Engineer: This site on L-2-amino-thiazoline-4-carboxylic acid hydrolase, from the Terrabacteria group, mixes oily and aromatic side chains with hydroxyls and charges. A binder has to cover the former without leaving the latter buried and unpaired.

The target sequence is: MPGISAYETLQRVMPKEEALQTVHGYVEHLARTSHKQLAALLHIPGLYRLVPGVFVKSTRSVFGPAAGFAPKELQTGNGVWRVDMMKCPYHDTCAEYGCPELCRCFCDSDDISYTGLHPKLIWERSMTLGRGNDHCDFCMKTIK

The starting 64-residue minibinder is: QSMQEEWKKLTEETLAKADKVLEDKSLSEEEKVKEVRRIALEFLRNHSHHFGPFHTFYYLLNHN

In silico complex, binder last:
């Protein structure tokens, strides 16, 4: 995980707290850049309607048990991607490397990346493994 | 599993580059901090498509 690599590398030359702030700030910068690019793409009329389906396909093809995830699909389909993620390799890897505090940086970056991409596209998430909850409660859905 | 193995290898490579800088006796402490910081942030920028639990939409666009 690139964040762990950077975090451990920075700690060679600065205190842990400064290293964490450096990684967090840069990850936020990258998330804002990604958000701007995605939002611009979604100016194409009607394209926003495909976004929940892309997340559904991505979960089933890339973010499944083989990659270390444990998704539990709920109200998914018909313009809704609603998944409880019961296990996440980002969280597990951060814990394994002794840097569980880093997991929140990536969780926060998801909110920055996906909140407000389009007026008719809603991102919701209130629980995360990185904050000590027993799952991440992801939702990406269209209005109407 | 293969994602975690890739991440471990990338971490080891980055730390090796940083250790080489720290072993360079021709660099001041300030120069070592600056160079190690540059290595770390350049690594984040170059591998941004691999981090974050749910950069899902962006990830698919870059891999399809």
């Amino acid at each position: 995980m690139p964040g762990i690599s950077a975090y451990e590398t920075l700690q060679r030359v600065m205190p842990k707290e400064e290293a964490l702030q450096t990684v967090h700030g840069y990850v936020e910068h990258l998330a804002r850049t990604s958000h701007k690019q995605l939002a611009a793409l979604l100016h194409i009329p009607g394209l926003y309607r495909l976004v929940p389906g892309v997340f559904v396909k991505s979960t089933r093809s890339v973010f499944g048990p083989a990659a270390g995830f444990a998704p539990k699909e709920l109200q998914t389909g018909n313009g809704v991607w609603r998944v409880d993620m019961m296990k996440c390799p980002y969280h597990d890897t951060c814990a394994e490397y002794g840097c569980p505090e880093l997991c929140r940086c990536f969780c926060d970056s998801d909110d920055i990346s996906y909140t407000g991409l389009h007026p008719k596209l809603i991102w919701e998430r209130s629980m995360t493994l990185g904050r000590g909850n027993d799952h991440c409660d992801f939702c990406m859905k269209t209005i109407k | 599993q293969s994602m975690q193995e890739e991440w471990k290898k990338l971490t080891e490579e980055t730390l090796a580059k940083a250790d080489k800088v720290l072993e360079d006796k021709s660099l001041s402490e300030e120069e070592k901090v600056k160079e190690v910081r540059r290595i770390a942030l350049e690594f984040l920028r170059n591998h941004s498509h691999h981090f974050g639990p749910f950069h899902t939409f962006y990830y698919l666009l870059n891999h399809n």

Analyst: The binder meets the site with two helices and a long C-terminal loop. All structures and outcomes here are computed predictions about the interface, not measurements.

Engineer: Swaps are always in the binder, and the residues it touches are the target's. The first step is Q1F, K8Q, F51L and F57R. Binder Gln1 and Lys8 have no steady partner. In the loop, Phe51 touches Pro2, Val27, Leu30 and Phe106, and Phe57 touches Leu38, Val54 and Phe55. What is the impact on binding strength?

Analyst: Predicted strength is about the same, so the start remains the working design. Leu51 keeps Pro2 and Phe106, Arg57 only grazes Ser34, and Phe54 loses its backbone hydrogen bond to Tyr114. The contacts don't explain why these losses cost so little.

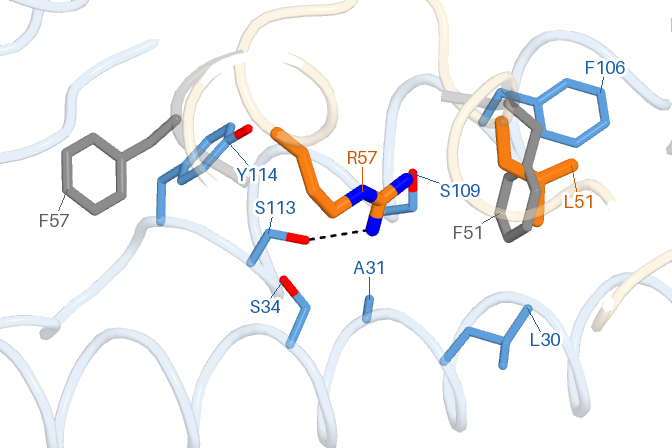
F51L and F57R near target Leu30, Ser34 and Phe106, with old side chains gray, new ones orange and target residues blue. Each close-up shows one of several predicted models, with close polar atoms joined by dashes; a bond that most other predictions lack is treated as absent in the text.

Engineer: How would you characterise the bound state with F57H, Y58I and Y59W? Loop residues Phe57 and Tyr58 share target Leu38, while Tyr59 has no regular contact.

Analyst: Its modelled stability is essentially unaltered, and nothing is kept. The binder shifts, Ile58 is unengaged and His57 brushes Tyr90, Asp110 and Phe138. Trp59 settles on Pro2 and Tyr90, which may compensate.

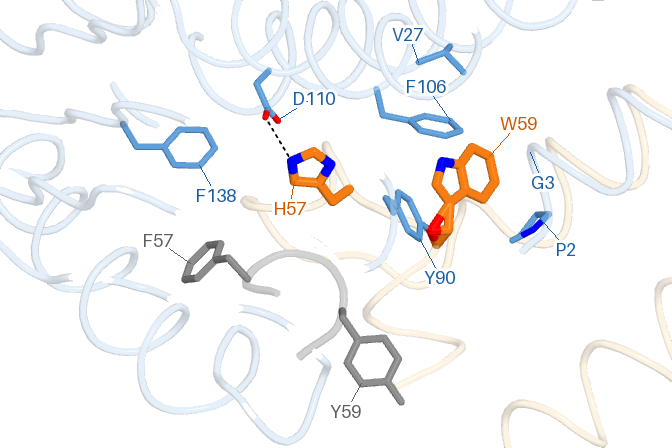
F57H and Y59W near target Pro2, Tyr90 and Asp110, with the old binder laid onto the new pose.

Engineer: Do H47S, H50W and F57I make the binder less effective? Besides Phe57, these replace His47 in the second helix and His50 in the loop. Both touch Pro2, and the latter has a backbone hydrogen bond to Tyr90.

Analyst: No, it is predicted to be about equally effective, so the working design stands. Ser47 retains Pro2, but Trp50 loses the bond. Ile57 finds Phe55, Ser58 and Phe63, plausibly trading one greasy fit for another.

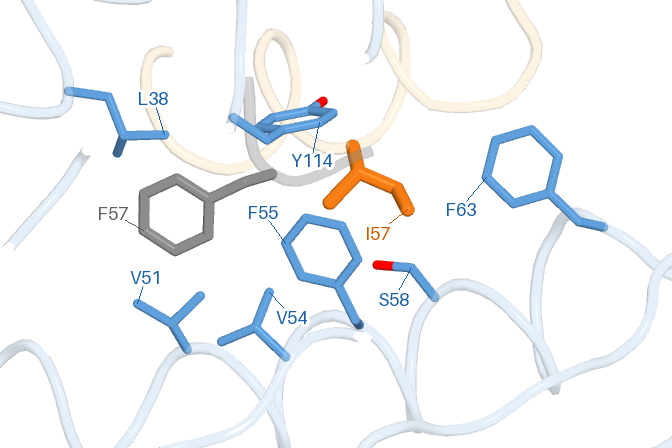
F57I among target Phe55, Ser58 and Phe63.

Engineer: Does binding get worse or better with Q4H, K8I, T11Q and T56V? In the first helix, Gln4 and Lys8 are unengaged and Thr11 hydrogen-bonds to Ser5. Loop residue Thr56 rests on Phe63.

Analyst: Most likely neither, by prediction, and these are dropped. His4 reaches Tyr97, Gln11 bonds to Ser5 and Glu8, and Val56 adds Val54, Phe55 and Ser58. The extra contacts bring no evident net gain.

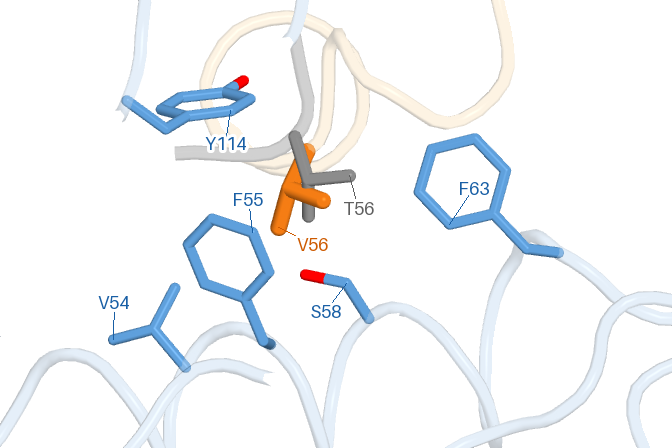
T56V beside target Val54, Phe55, Ser58 and Phe63.

Engineer: Can A40I, F51W and P53I be regarded as beneficial? Ala40, in the second helix, sits against Ala6, Thr9 and Leu10. Phe51 occupies the patch around Val27, and Pro53 lies on Tyr90.

Analyst: No, they are predicted to be detrimental and are discarded. No reliable pose emerges, so there are no contacts to interpret. Every swap adds bulk, making crowding a possibility.

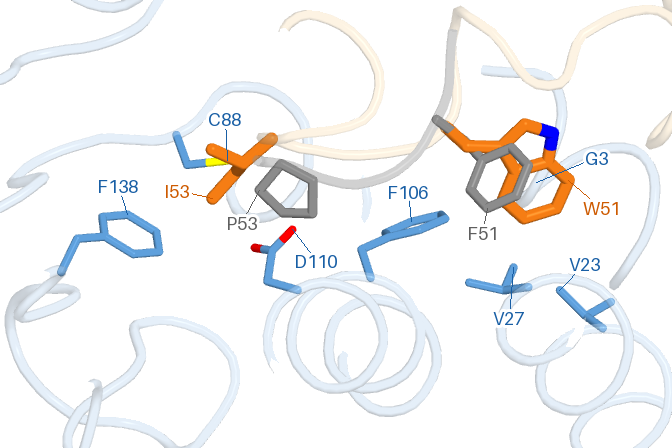
F51W and P53I with target Val27, Cys88 and Phe106.

Engineer: Identify the impact of F43H, H55N and T56I. Phe43, in the second helix, covers Pro2 and Ser5. In the loop, His55 touches Ala31 and hydrogen-bonds to Ser109 and Ser113, while Thr56 meets Phe63.

Analyst: Predicted binding strength increases, and this becomes the working design. His43 keeps the same partners, while Asn55 gives up the serine bonds. Ile56 lies against Val54, Phe55 and Tyr114, with a backbone hydrogen bond to that tyrosine. A larger nonpolar side chain may suit this oily patch, though no swap is isolated.

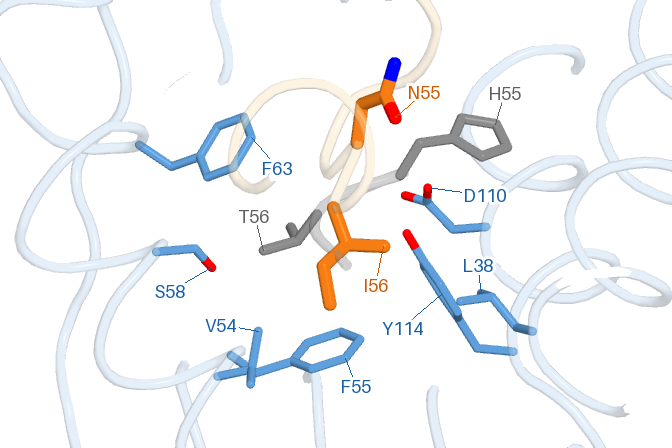
T56I and H55N near target Val54, Phe55, Phe63 and Tyr114.

Engineer: What do L41S, S48L and F51M do to the bound state? Leu41, in the second helix, now touches Tyr26. Loop residue Ser48 grazes Leu30, and Phe51 meets Val27 and Phe106.

Analyst: It is destabilised in the model, so they are dropped. Leu48 gains Pro2, Tyr26, Leu30 and Phe106, and Met51 moves to Leu30 and Ala31. However, Ser41 disengages and Ala40 loses Thr9, so a loosened second helix may outweigh the gains.

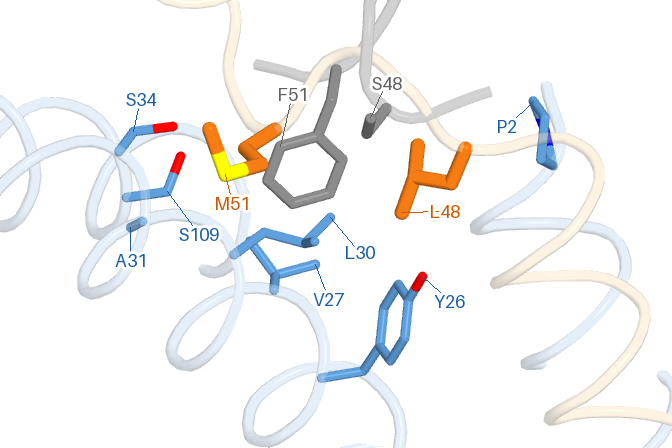
F51M and S48L near target Tyr26, Leu30 and Ala31.

Engineer: Do L41K, F54I and N55V render the binder less effective? Leu41 covers Tyr26, and Asn55 skims Phe63 and Tyr114. Loop residue Phe54 nestles among Phe55, Thr59, Phe63 and Trp81, with backbone hydrogen bonds to Asp110 and Tyr114.

Analyst: Yes, it is expected to be less effective, and the working design stays. Lys41 has no steady partner, Val55 touches Phe63, and Ile54 moves to Leu30 without those bonds. Displacement of the loop or loss of the leucine could be responsible.

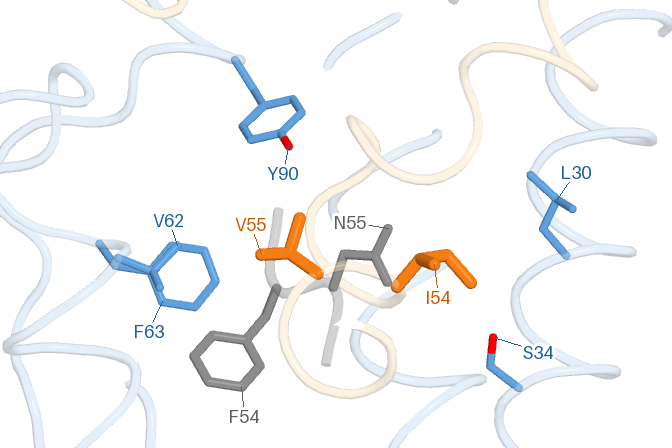
F54I and N55V near target Leu30 and Phe63, with the old binder laid onto the new pose.

Engineer: Is binding worse or better with K8P, V36L and A40M? Lys8 brushes Met1 and Tyr97. In the second helix, Val36 touches Thr9 and Val13, and Ala40 faces Ala6, Thr9 and Leu10.

Analyst: Worse, the prediction suggests, so none is kept. The binder cannot be placed with confidence. Proline may disrupt the first helix, and enlarging Ala40 may again obstruct close packing.

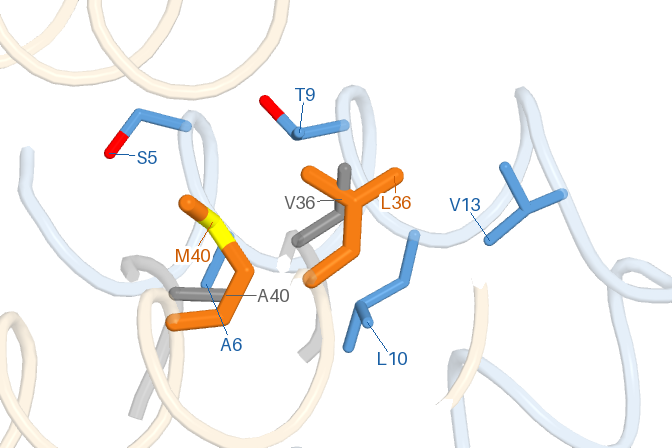
A40M and V36L with target Ala6, Thr9, Leu10 and Val13.

Engineer: Are D19K, L41S and Y59Q beneficial for engagement? Asp19, in the first helix, forms a salt bridge with Arg12. Leu41 meets Tyr26, and Tyr59 now lies along Val54, Lys57, Ser58 and Val62.

Analyst: No, they are computed to be detrimental and are left behind. The pose is uncertain, but lysine could repel target Arg12, and the other swaps remove nonpolar surface.

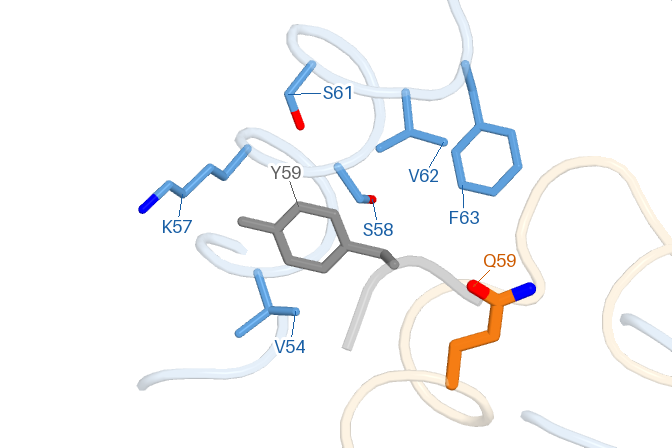
Y59Q near target Val54, Lys57 and Val62, with the variant laid onto the earlier design's pose.

Engineer: How do K8R, L10Q and L44M affect binding strength? In the first helix, Lys8 only skims Met1 and Tyr97, and Leu10 skims Ser5. In the second, Leu44 contacts Pro2, Ala6 and Tyr26.

Analyst: Predicted strength increases greatly, and all three enter the working design. Arg8 forms a salt bridge with Glu96, Met44 adds Val23 to the old partners, and Gln10 remains peripheral. Arginine's reach and methionine's flexibility may both help, but their shares can't be separated.

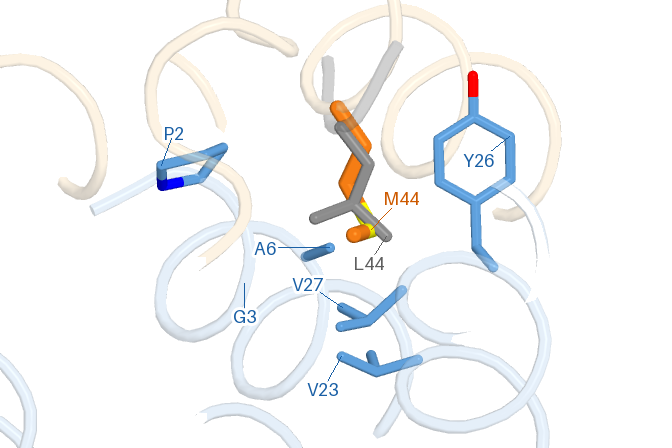
L44M among target Pro2, Ala6, Val23 and Tyr26.

Engineer: How does the bound state respond to Q10E, F54I, F57W and N62H? Gln10 grazes Met1 and Ser5, and Phe54 fills a pocket including Phe63, Trp81 and Phe138. Phe57 touches Leu38, Val54, Phe55 and Tyr114, and loop residue Asn62 hydrogen-bonds to Gln37.

Analyst: Its predicted stability is about unaltered, so nothing carries forward. Glu10 bonds to the backbone of Met1, Trp57 moves toward Ser34, Gln37 and Leu41, and His62 disengages. Ile54 keeps the pocket and backbone bonds this time, suggesting that a ring is dispensable there.

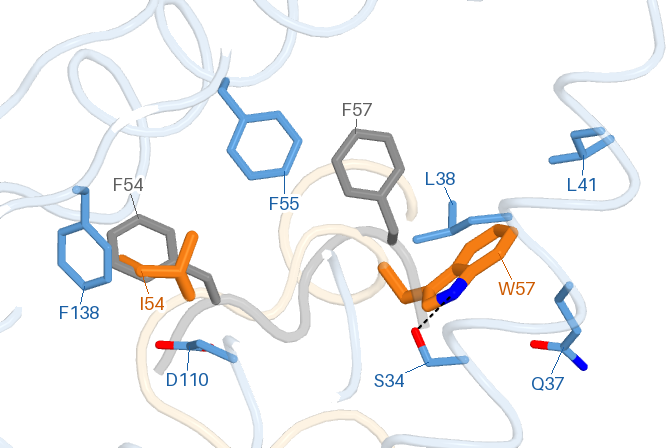
F54I and F57W near target Ser34, Leu38, Asp110 and Phe138.

Engineer: Is the binder less effective with M3A, L15F, F51H and F54W? In the first helix, Met3 touches Ala67 and Pro89, and Leu15 touches Glu8, Thr9 and Arg12. Phe51 now meets Leu30, Ala31 and Ser109, and Phe54 occupies its pocket.

Analyst: Yes, according to the prediction, and the swaps are dropped. Ala3 loses contact, Phe15 keeps only Glu8, and His51 and Trp54 make only glancing contacts, without the backbone bonds to Asp110 and Tyr114. Tryptophan may be too large for the pocket, though any of these losses could matter.

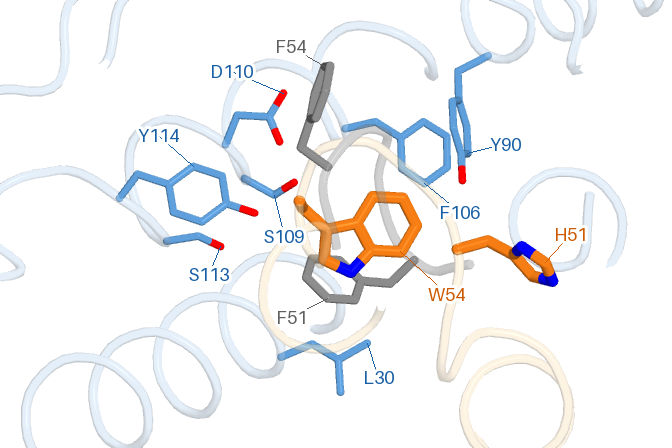
F54W and F51H near target Leu30, Tyr90, Asp110 and Tyr114.

Engineer: Does binding worsen or improve with R37K, H50Q, F54L and L61F? Arg37, in the second helix, touches target Leu10, and His50 meets Pro2 and Tyr90. Phe54 is in its pocket, and loop residue Leu61 lies on Gln37 and Leu38.

Analyst: It most likely improves, by prediction, giving a new working design. Lys37 adds Met14, Phe61 adds target Leu41, and Gln50 preserves the old contacts. Leu54 retains the pocket and backbone bonds, while Ile56 gains Phe55 and Ser58. Broader nonpolar packing may explain the joint gain.

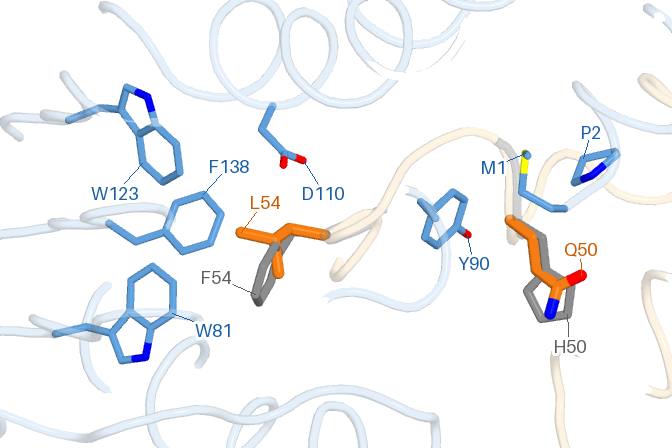
F54L and H50Q near target Pro2, Trp81, Tyr90 and Phe138.

Engineer: Can Q4S, R8K and L60F be called beneficial? Gln4 now touches Pro89, Arg8 pairs with Glu96, and loop residue Leu60 brushes target Leu41.

Analyst: No, they are modelled as detrimental and are not kept. Ser4 hydrogen-bonds to Glu96, Phe60 grazes Val54, and Lys8 rests on Tyr97 without a salt bridge. Positive charge alone may not replace arginine's geometry.

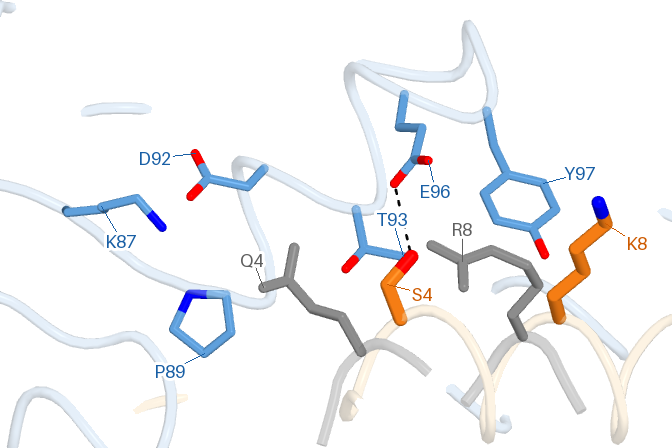
Q4S and R8K near target Pro89, Glu96 and Tyr97.

Engineer: Identify the effect of M3A, T11N and H43W. Met3 covers Ala67 and Pro89. Thr11 and His43 both hydrogen-bond to Ser5, with Thr11 also touching Glu8 and Tyr97, and His43 touching Pro2.

Analyst: Predicted binding strength decreases sharply, so the working design stays. Ala3 disengages, and Asn11 bonds to Ser5 and Glu8 but leaves Tyr97. Trp43 stays on Pro2 and Ser5 without the hydrogen bond. Together these may unsettle the fit around the target's N-terminus.

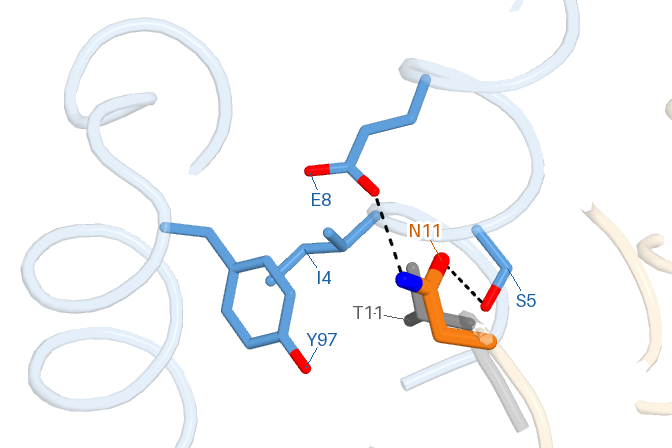
T11N beside target Ser5, Glu8 and Tyr97.

Engineer: How would you characterise the bound state with D19F, H43K, M44L and G52W? Asp19 pairs with Arg12, His43 bonds to Ser5, and Met44 touches Pro2, Ala6, Val23 and Tyr26. Loop residue Gly52 has a backbone hydrogen bond to Tyr90.

Analyst: It is strongly destabilised in the model, and the swaps are discarded. Phe19 touches Arg12 but cannot pair with its charge, Lys43 loses the Ser5 bond, and Leu44 keeps only Ala6 and Tyr26. Trp52 leaves Tyr90 for Leu30, Ser34 and Ser109. Losing several polar links together probably contributes.

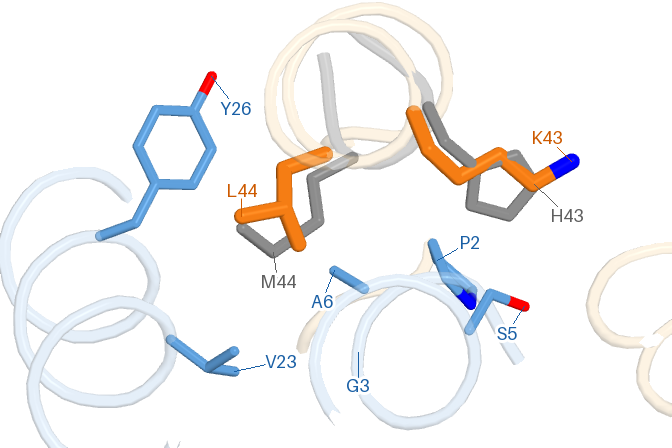
M44L and H43K near target Pro2, Ser5, Val23 and Tyr26.

Engineer: Which design comes out best overall?

Analyst: The one carrying K8R, L10Q, R37K, F43H, L44M, H50Q, F54L, H55N, T56I and L61F. It has a confidently modelled interface and is predicted to bind far better than the start.

Its sequence is: QSMQEEWRKQTEETLAKADKVLEDKSLSEEEKVKEVKRIALEHMRNHSHQFGPLNIFYYLFNHN

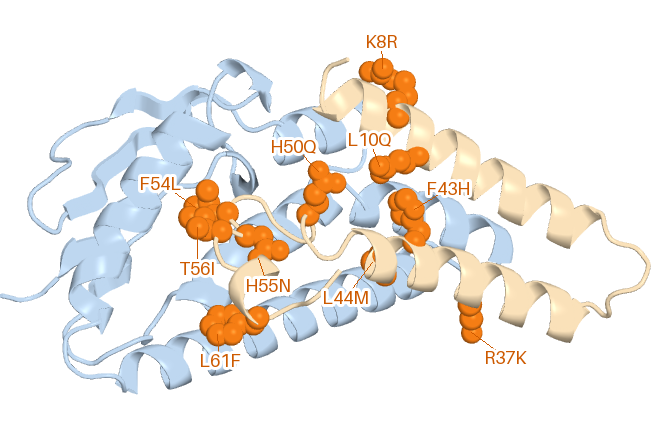
The final complex, with the target pale blue, the binder pale orange and side chains that differ from the start as orange spheres.

Engineer: What does this target want from a binder?

Analyst: The swaps come in groups, so individual preferences are inferences. On the binder's first helix, the predictions favor Arg8 and Asp19 opposite target Glu96 and Arg12, nonpolar Met3 and Trp7 around Pro89, and Thr11 bonding to Ser5. On the second, they favor small Ala40, nonpolar Leu41, hydrogen-bonding His43 and flexible Met44 reaching target Val23.

In the loop, they favor Gly52 and Pro53 against target Tyr90, then a medium-sized hydrophobic residue such as Leu54, with backbone bonds to Asp110 and Tyr114. Binder Phe51, Ile56, Phe57 and Phe61 cover the surrounding oily surface, with position 57 tolerant of change. The predictions weigh against bulk at binder position 40, polar residues at 41, alanine at 3, tryptophan at 43, 51, 52 or 54, and losing either salt bridge.